The target was a DUF6894 domain-containing protein from Alphaproteobacteria.

Target sequence: MPRYYFRLTDGKQVFNNHKGIDLAGPAAAREDAVAFARSLAQGAVMPGFNWSGWLVSITDEHGRQVDEVPIDAVG

Starting nanobody binder, numbered sequentially along the chain: EVQLVESGGGLVQAGGSLRLFCAASGFTVSDYMMAWLRQAPGKRREWVALISNSGDTKYADSVKDRFTISRDNAKNTVSLQMNSLKPEDTAIYFCAREDEFFQFLWGQGTQVTVSS

Predicted structure:
């Protein structure tokens, strides 16, 4: 399975997960990123932080950007 | 075995300061995103501060400019400097390590009580 890396970023700061996640492809990676972004926007995950202006960025194991999900866009 | 042991909690008057420490074992703190969380009586656990593996930091709006997360890679510890403490900061404070997909493992916690 291809490995995908997820980042939380506002364009200046970057918070990476420690390991990538093996997923079937870029569509699966986007689905996970959308679900995660929605959870952040709703305060179900990591409540107490302001994620306005942040996005979930996905890269593959070769460092290529696969997708971006703005947290404001899914809320 | 991965362990996170928090210390430095106690009773402090409003306006005071306190520094919490998190001793990590079984992993290297600089390889992971680390966090402080807190849980007040009768409330949900909330996130206080994050520090990325590269040293970027993010704070909850309720503690911004009063709390500072830092790490000491030589001692394999994470700290939380808490200044200008308020009674609403009273909580059990937990050190946490990012595990997978921004899920975290956390320790047993240390009690901070801020009296008026």

All structures and outcomes here were predicted by computation, and none was tested experimentally.

## Round 1: Leu50

Threonine was put in place of the binder's Leu50, a CDR2 residue that rested against the target's Phe15 and Phe49. The bottom line was much poorer predicted binding. The variant could not be placed reliably on the target. Threonine, shorter and more polar, probably covered the two rings less well.

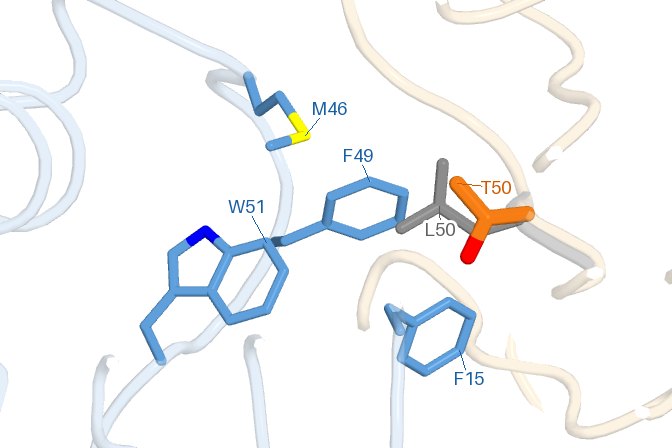
Threonine (orange) in place of Leu50 (gray), overlaid on the earlier pose, with target residues including Phe15 and Phe49 in blue. Throughout, dashed lines are the polar contacts of just the one model drawn; some don't hold up in repeat predictions, and the text doesn't count them.

## Round 2: Phe101

Proline went in place of Phe101 in CDR3, which contacted the target's Phe6, Ile21, Asp32 and Phe36. When it was introduced, predicted binding weakened. The binder's position became uncertain. Proline has little reach and restricts the backbone, and either trait could have disturbed this largely hydrophobic contact.

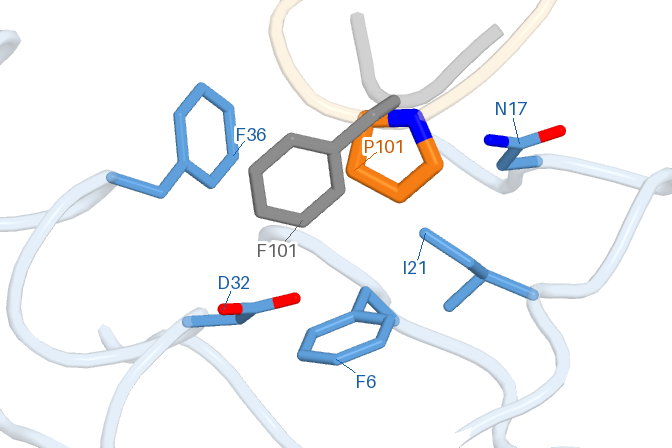
Proline in place of Phe101, near the target's Phe6, Ile21, Asp32 and Phe36.

## Round 3: Phe102

Tyrosine stood in place of Phe102, which nestled among the target's Phe6, Arg7, Leu8, Phe15, Asn16, Phe36 and Met46. Following this change, the binder was expected to bind far more weakly. No dependable arrangement emerged. The snug, mostly nonpolar site may have offered the added hydroxyl neither room nor a partner.

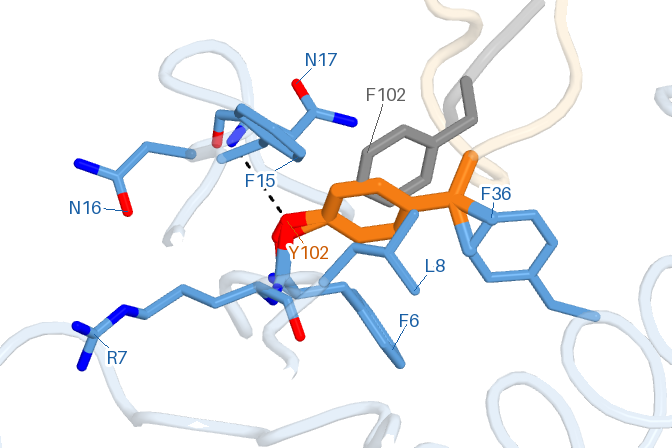
Tyrosine in place of Phe102, among target residues including Phe6, Leu8, Phe15 and Phe36.

## Round 4: Asn53 and Thr57

CDR2 received serine in place of Asn53, which grazed the target's Asn16, and methionine in place of Thr57, whose backbone hydrogen-bonded to the target's Gln13. The net result was much poorer predicted binding. The complex was poorly defined. Methionine might have unsettled that backbone contact, but this round could not separate the two changes.

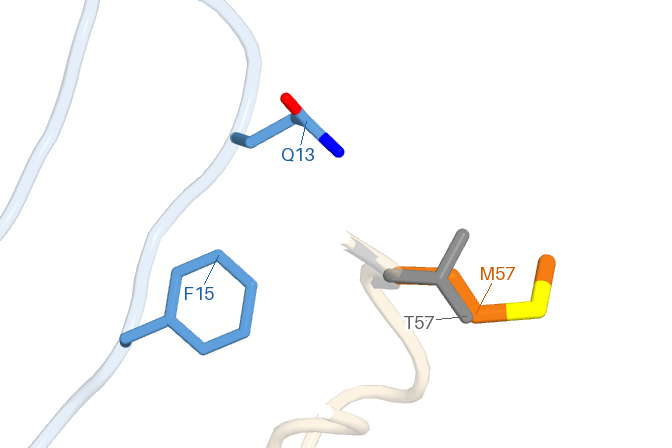
Methionine in place of Thr57, overlaid on the earlier pose beside the target's Gln13 and Phe15.

## Round 5: Leu50 and Ile51

Glutamate was put in place of Leu50, and leucine in place of Ile51. The old Leu50 lay against the target's Phe15 and Phe49, while Ile51 only brushed Phe15. With both introduced, modelled binding weakened sharply. No trustworthy pose remained. A charge against aromatic rings was a plausible cause, consistent with round 1, though the second change may have contributed.

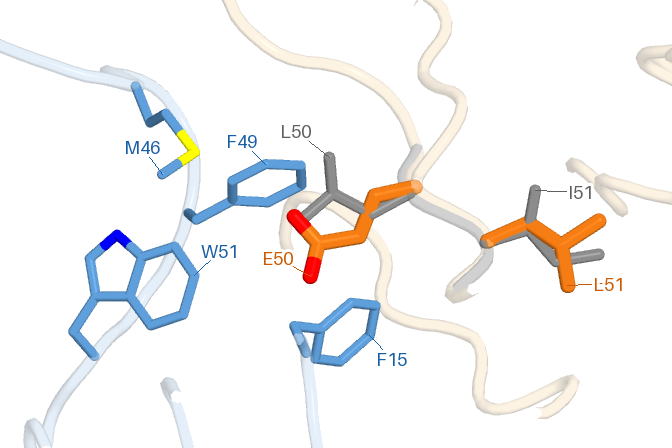
Glutamate and leucine in place of Leu50 and Ile51, overlaid on the earlier pose near the target's Phe15 and Phe49.

## Round 6: Lys58

Methionine went in place of Lys58 in CDR2. The lysine lay along the target's Phe15, Phe49, Trp51 and Trp54 and hydrogen-bonded to the backbone of its Asn50. Afterwards, the binder was predicted to bind more weakly. Its placement was doubtful. Methionine can mimic lysine's hydrocarbon stem but lacks the charged tip, which probably served both the hydrogen bond and an attraction to the rings.

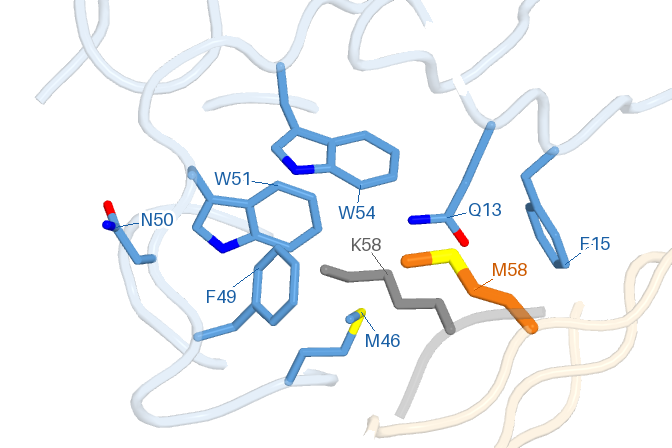
Methionine in place of Lys58, near the target's Phe15, Phe49, Asn50, Trp51 and Trp54.

## Round 7: Tyr32 and Asn53

The binder received valine in place of Tyr32, a CDR1 residue with no lasting target contact, and serine in place of Asn53, which skimmed the target's Asn16. The bottom line was improved predicted binding, and this became the best design so far.

Ser53 hydrogen-bonded to the target's His18, which Val32 lightly touched. The binder's framework residue Arg44 also gained a hydrogen bond to the backbone of the target's Gly43. The smaller side chains may have fitted better around His18, but neither could be credited alone. Serine's presence here made methionine at 57 the likelier cause of the loss in round 4.

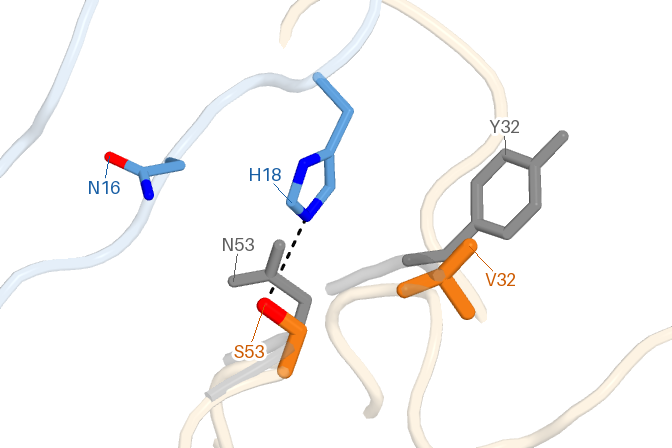
Valine in place of Tyr32 and serine in place of Asn53, near the target's Asn16 and His18.

## Round 8: Asp99

Serine stood in place of Asp99 in CDR3, which made only glancing contact with the target's Lys19. Once it was introduced, computed binding fell steeply. The variant found no clear position. So light a contact did not explain the loss; aspartate may have helped shape the loop.

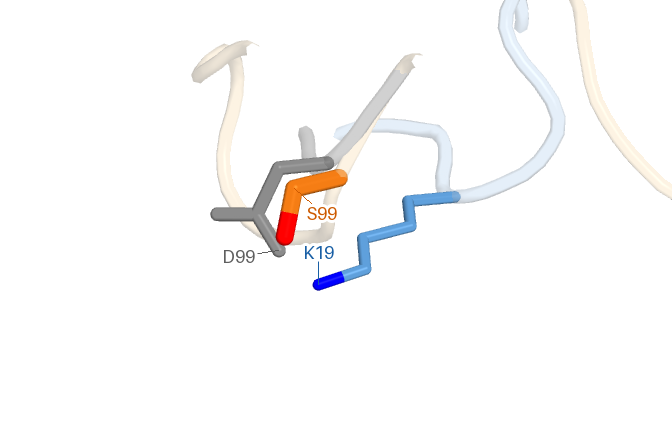
Serine in place of Asp99, overlaid on the earlier pose near the target's Lys19.

## Round 9: Lys58

Leucine was put in place of Lys58, which met the target's Phe15, Phe49, Trp51, Trp54 and Asn50 backbone. Following the change, predicted binding was far weaker. The pose was unreliable. As with methionine, hydrophobicity alone apparently could not replace a long chain ending in a charged hydrogen-bond donor.

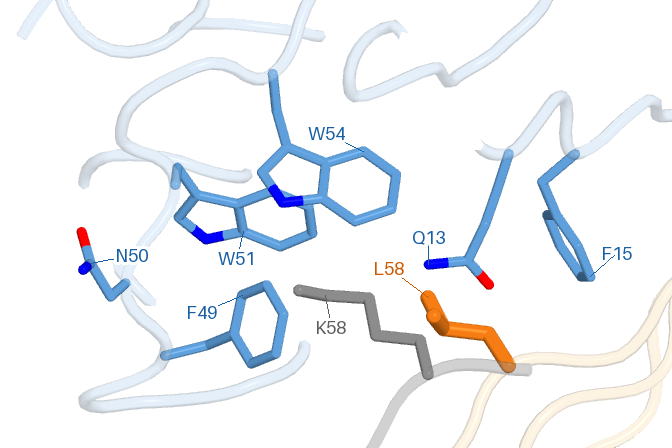
Leucine in place of Lys58, near the target's Phe49, Asn50, Trp51 and Trp54.

## Round 10: Lys58 and Phe102

Arginine went in place of Lys58, at the same aromatic cluster, and isoleucine in place of Phe102, which by then contacted the target's Phe6, Leu8, Asn16, Asn17, Phe36 and Met46. The upshot was much poorer predicted binding. No convincing complex formed. Arginine kept the charge but had a broader tip, and isoleucine stayed nonpolar but lacked the ring, so either could have spoiled the fit.

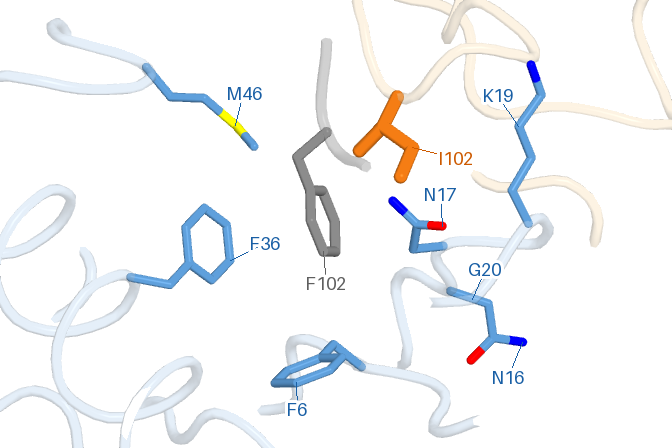
Isoleucine in place of Phe102, overlaid on the earlier pose near the target's Phe6, Phe36 and Met46.

## Round 11: Asp99

Glutamate stood in place of Asp99, at the fringe of the target's Lys19. With it introduced, modelled binding weakened greatly.

Glu99 still only grazed Lys19. The binder's Leu50 gained contact with the target's Met46, but its Trp47 lost both packing and a backbone hydrogen bond with the target's Pro47, and its Phe102 left the target's Phe6. Charge alone was evidently insufficient. Together with round 8, this suggested that aspartate's exact geometry helped seat the binder.

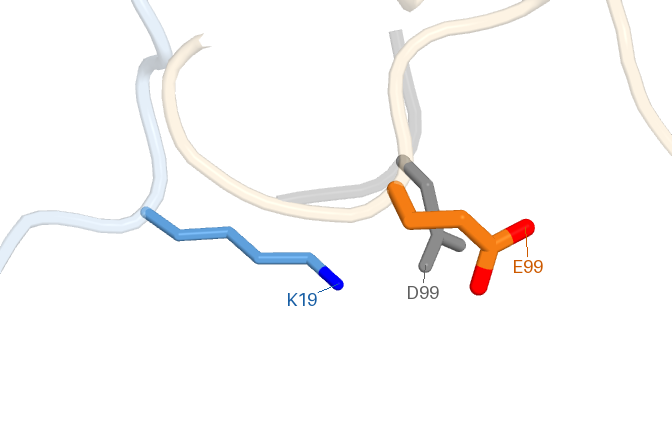
Glutamate in place of Asp99, near the target's Lys19.

## Round 12: Phe101

Isoleucine was put in place of Phe101, which then leaned on the target's Phe6 and Phe36. After this change, the binder was expected to bind far more weakly. Its docking was uncertain. Though hydrophobic, isoleucine is shorter and branches next to the backbone, which may have kept it from reaching the rings.

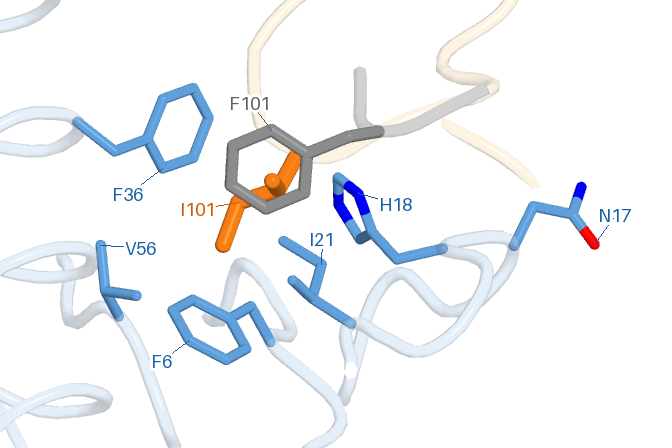
Isoleucine in place of Phe101, near target residues including Phe6 and Phe36.

## Round 13: Ser30

Lysine went in place of Ser30, a CDR1 residue with no persistent target contact. The bottom line was improved predicted binding, and the variant became the best design so far. Lys30 made no regular contact either, so the contacts did not explain the gain.

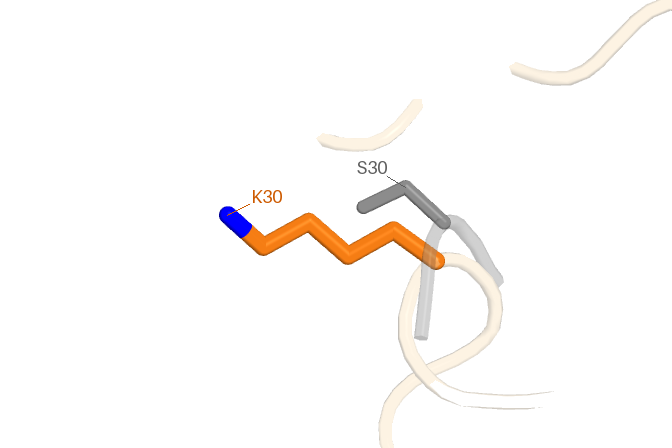
Lysine in place of Ser30, with no target residue close enough to be drawn.

## Round 14: Phe101

Methionine stood in place of Phe101, against the target's Phe6 and Phe36. When it was introduced, predicted binding stayed about the same, and the best design so far kept phenylalanine.

Met101 preserved those contacts, although the binder's Phe102 lost touch with the target's Asn17. A ring thus seemed dispensable. Long, flexible methionine presumably reached a surface that proline and isoleucine could not.

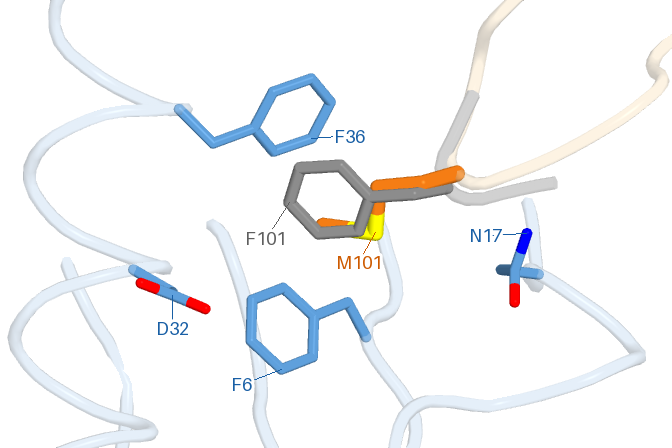
Methionine in place of Phe101, near target residues including Phe6 and Phe36.

## Round 15: Met33

Glycine was put in place of Met33 in CDR1, which rested on the target's Phe15. Following this, computed binding was far weaker. The variant had no settled pose. Removing the side chain probably uncovered part of Phe15 and may have loosened the binder's backbone.

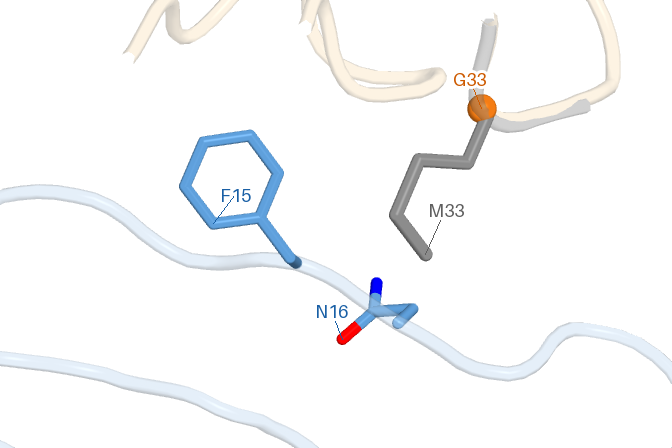
Glycine in place of Met33, overlaid on the earlier pose near the target's Phe15 and Asn16.

## Round 16: Val32

Alanine went in place of Val32, which brushed the target's His18. The result was improved predicted binding, making this the best design so far.

Ala32 had no consistent target contact, but the binder's Glu100 now met the target's Lys19, and its Phe101 reached the target's Asn17. Less bulk at 32 may have let CDR3 settle closer, a reading compatible with round 7.

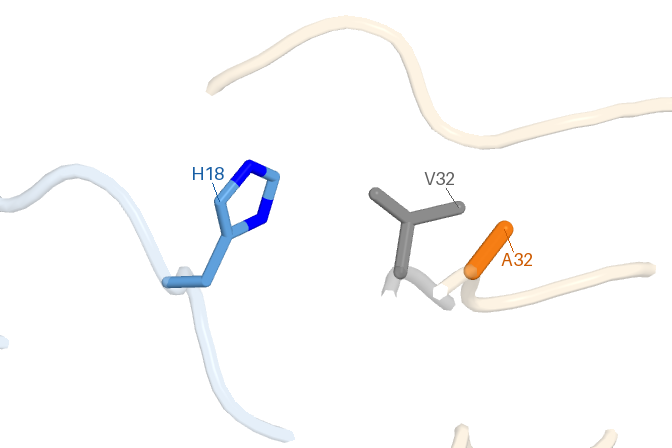
Alanine in place of Val32, near the target's His18.

## Round 17: Lys58

Threonine stood in place of Lys58, which still spanned the target's aromatic cluster and bonded to its Asn50 backbone. With it introduced, predicted binding weakened sharply. No reliable placement was found. Threonine can donate a hydrogen bond, but was probably too short to reach Asn50 or cover the rings.

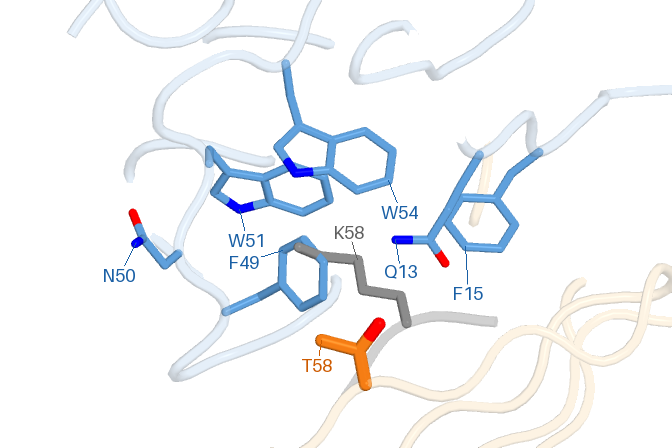
Threonine in place of Lys58, near the target's Phe15, Phe49, Asn50, Trp51 and Trp54.

## What the predictions favored

The best design overall came from round 16, carrying Lys30, Ala32 and Ser53. It was predicted to bind far better than the start, with a confidently modelled interface.

Final sequence: EVQLVESGGGLVQAGGSLRLFCAASGFTVKDAMMAWLRQAPGKRREWVALISSSGDTKYADSVKDRFTISRDNAKNTVSLQMNSLKPEDTAIYFCAREDEFFQFLWGQGTQVTVSS

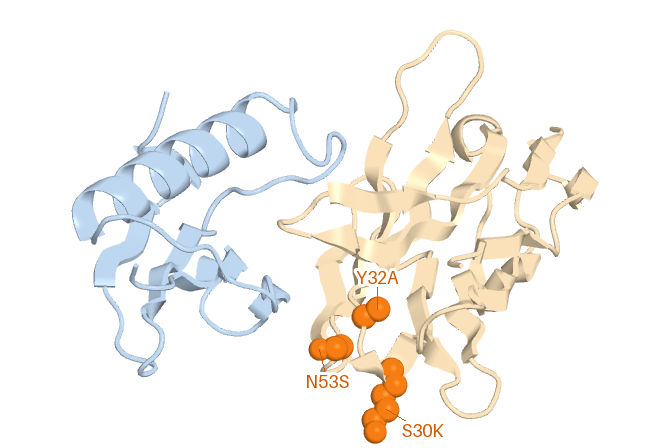
The final complex, with the target pale blue, the binder pale orange and the side chains that differ from the start as orange spheres.

The predictions favored nonpolar cover for the target's Phe15 and Phe49, supplied by the binder's Met33, Trp47 and Leu50. They favored lysine at 58, whose stem and tip suited the aromatic cluster and the Asn50 backbone. In the binder's CDR3, they preferred phenylalanine at 102, against the target's Leu8, Phe15, Phe36 and Met46, and a long hydrophobic residue, phenylalanine or methionine, at 101.

Hydrogen bonds framed this core, linking the binder's Arg44, Trp47, Asp56, Thr57 and Asp61 to the target's Gly43, Pro47, Val14, Gln13 and Asn50, respectively, while the binder's Glu100 formed a salt bridge with the target's Lys19. The gains came at the binder's periphery, from a small residue at 32, lysine at 30 and possibly serine at 53, although its bond to His18 was not evident in the final design.

The predictions disfavored polar residues at binder position 50, glycine at 33, proline or isoleucine at 101, a hydroxyl on the ring at 102, and replacing Lys58 or Asp99, however slight the latter's contact appeared.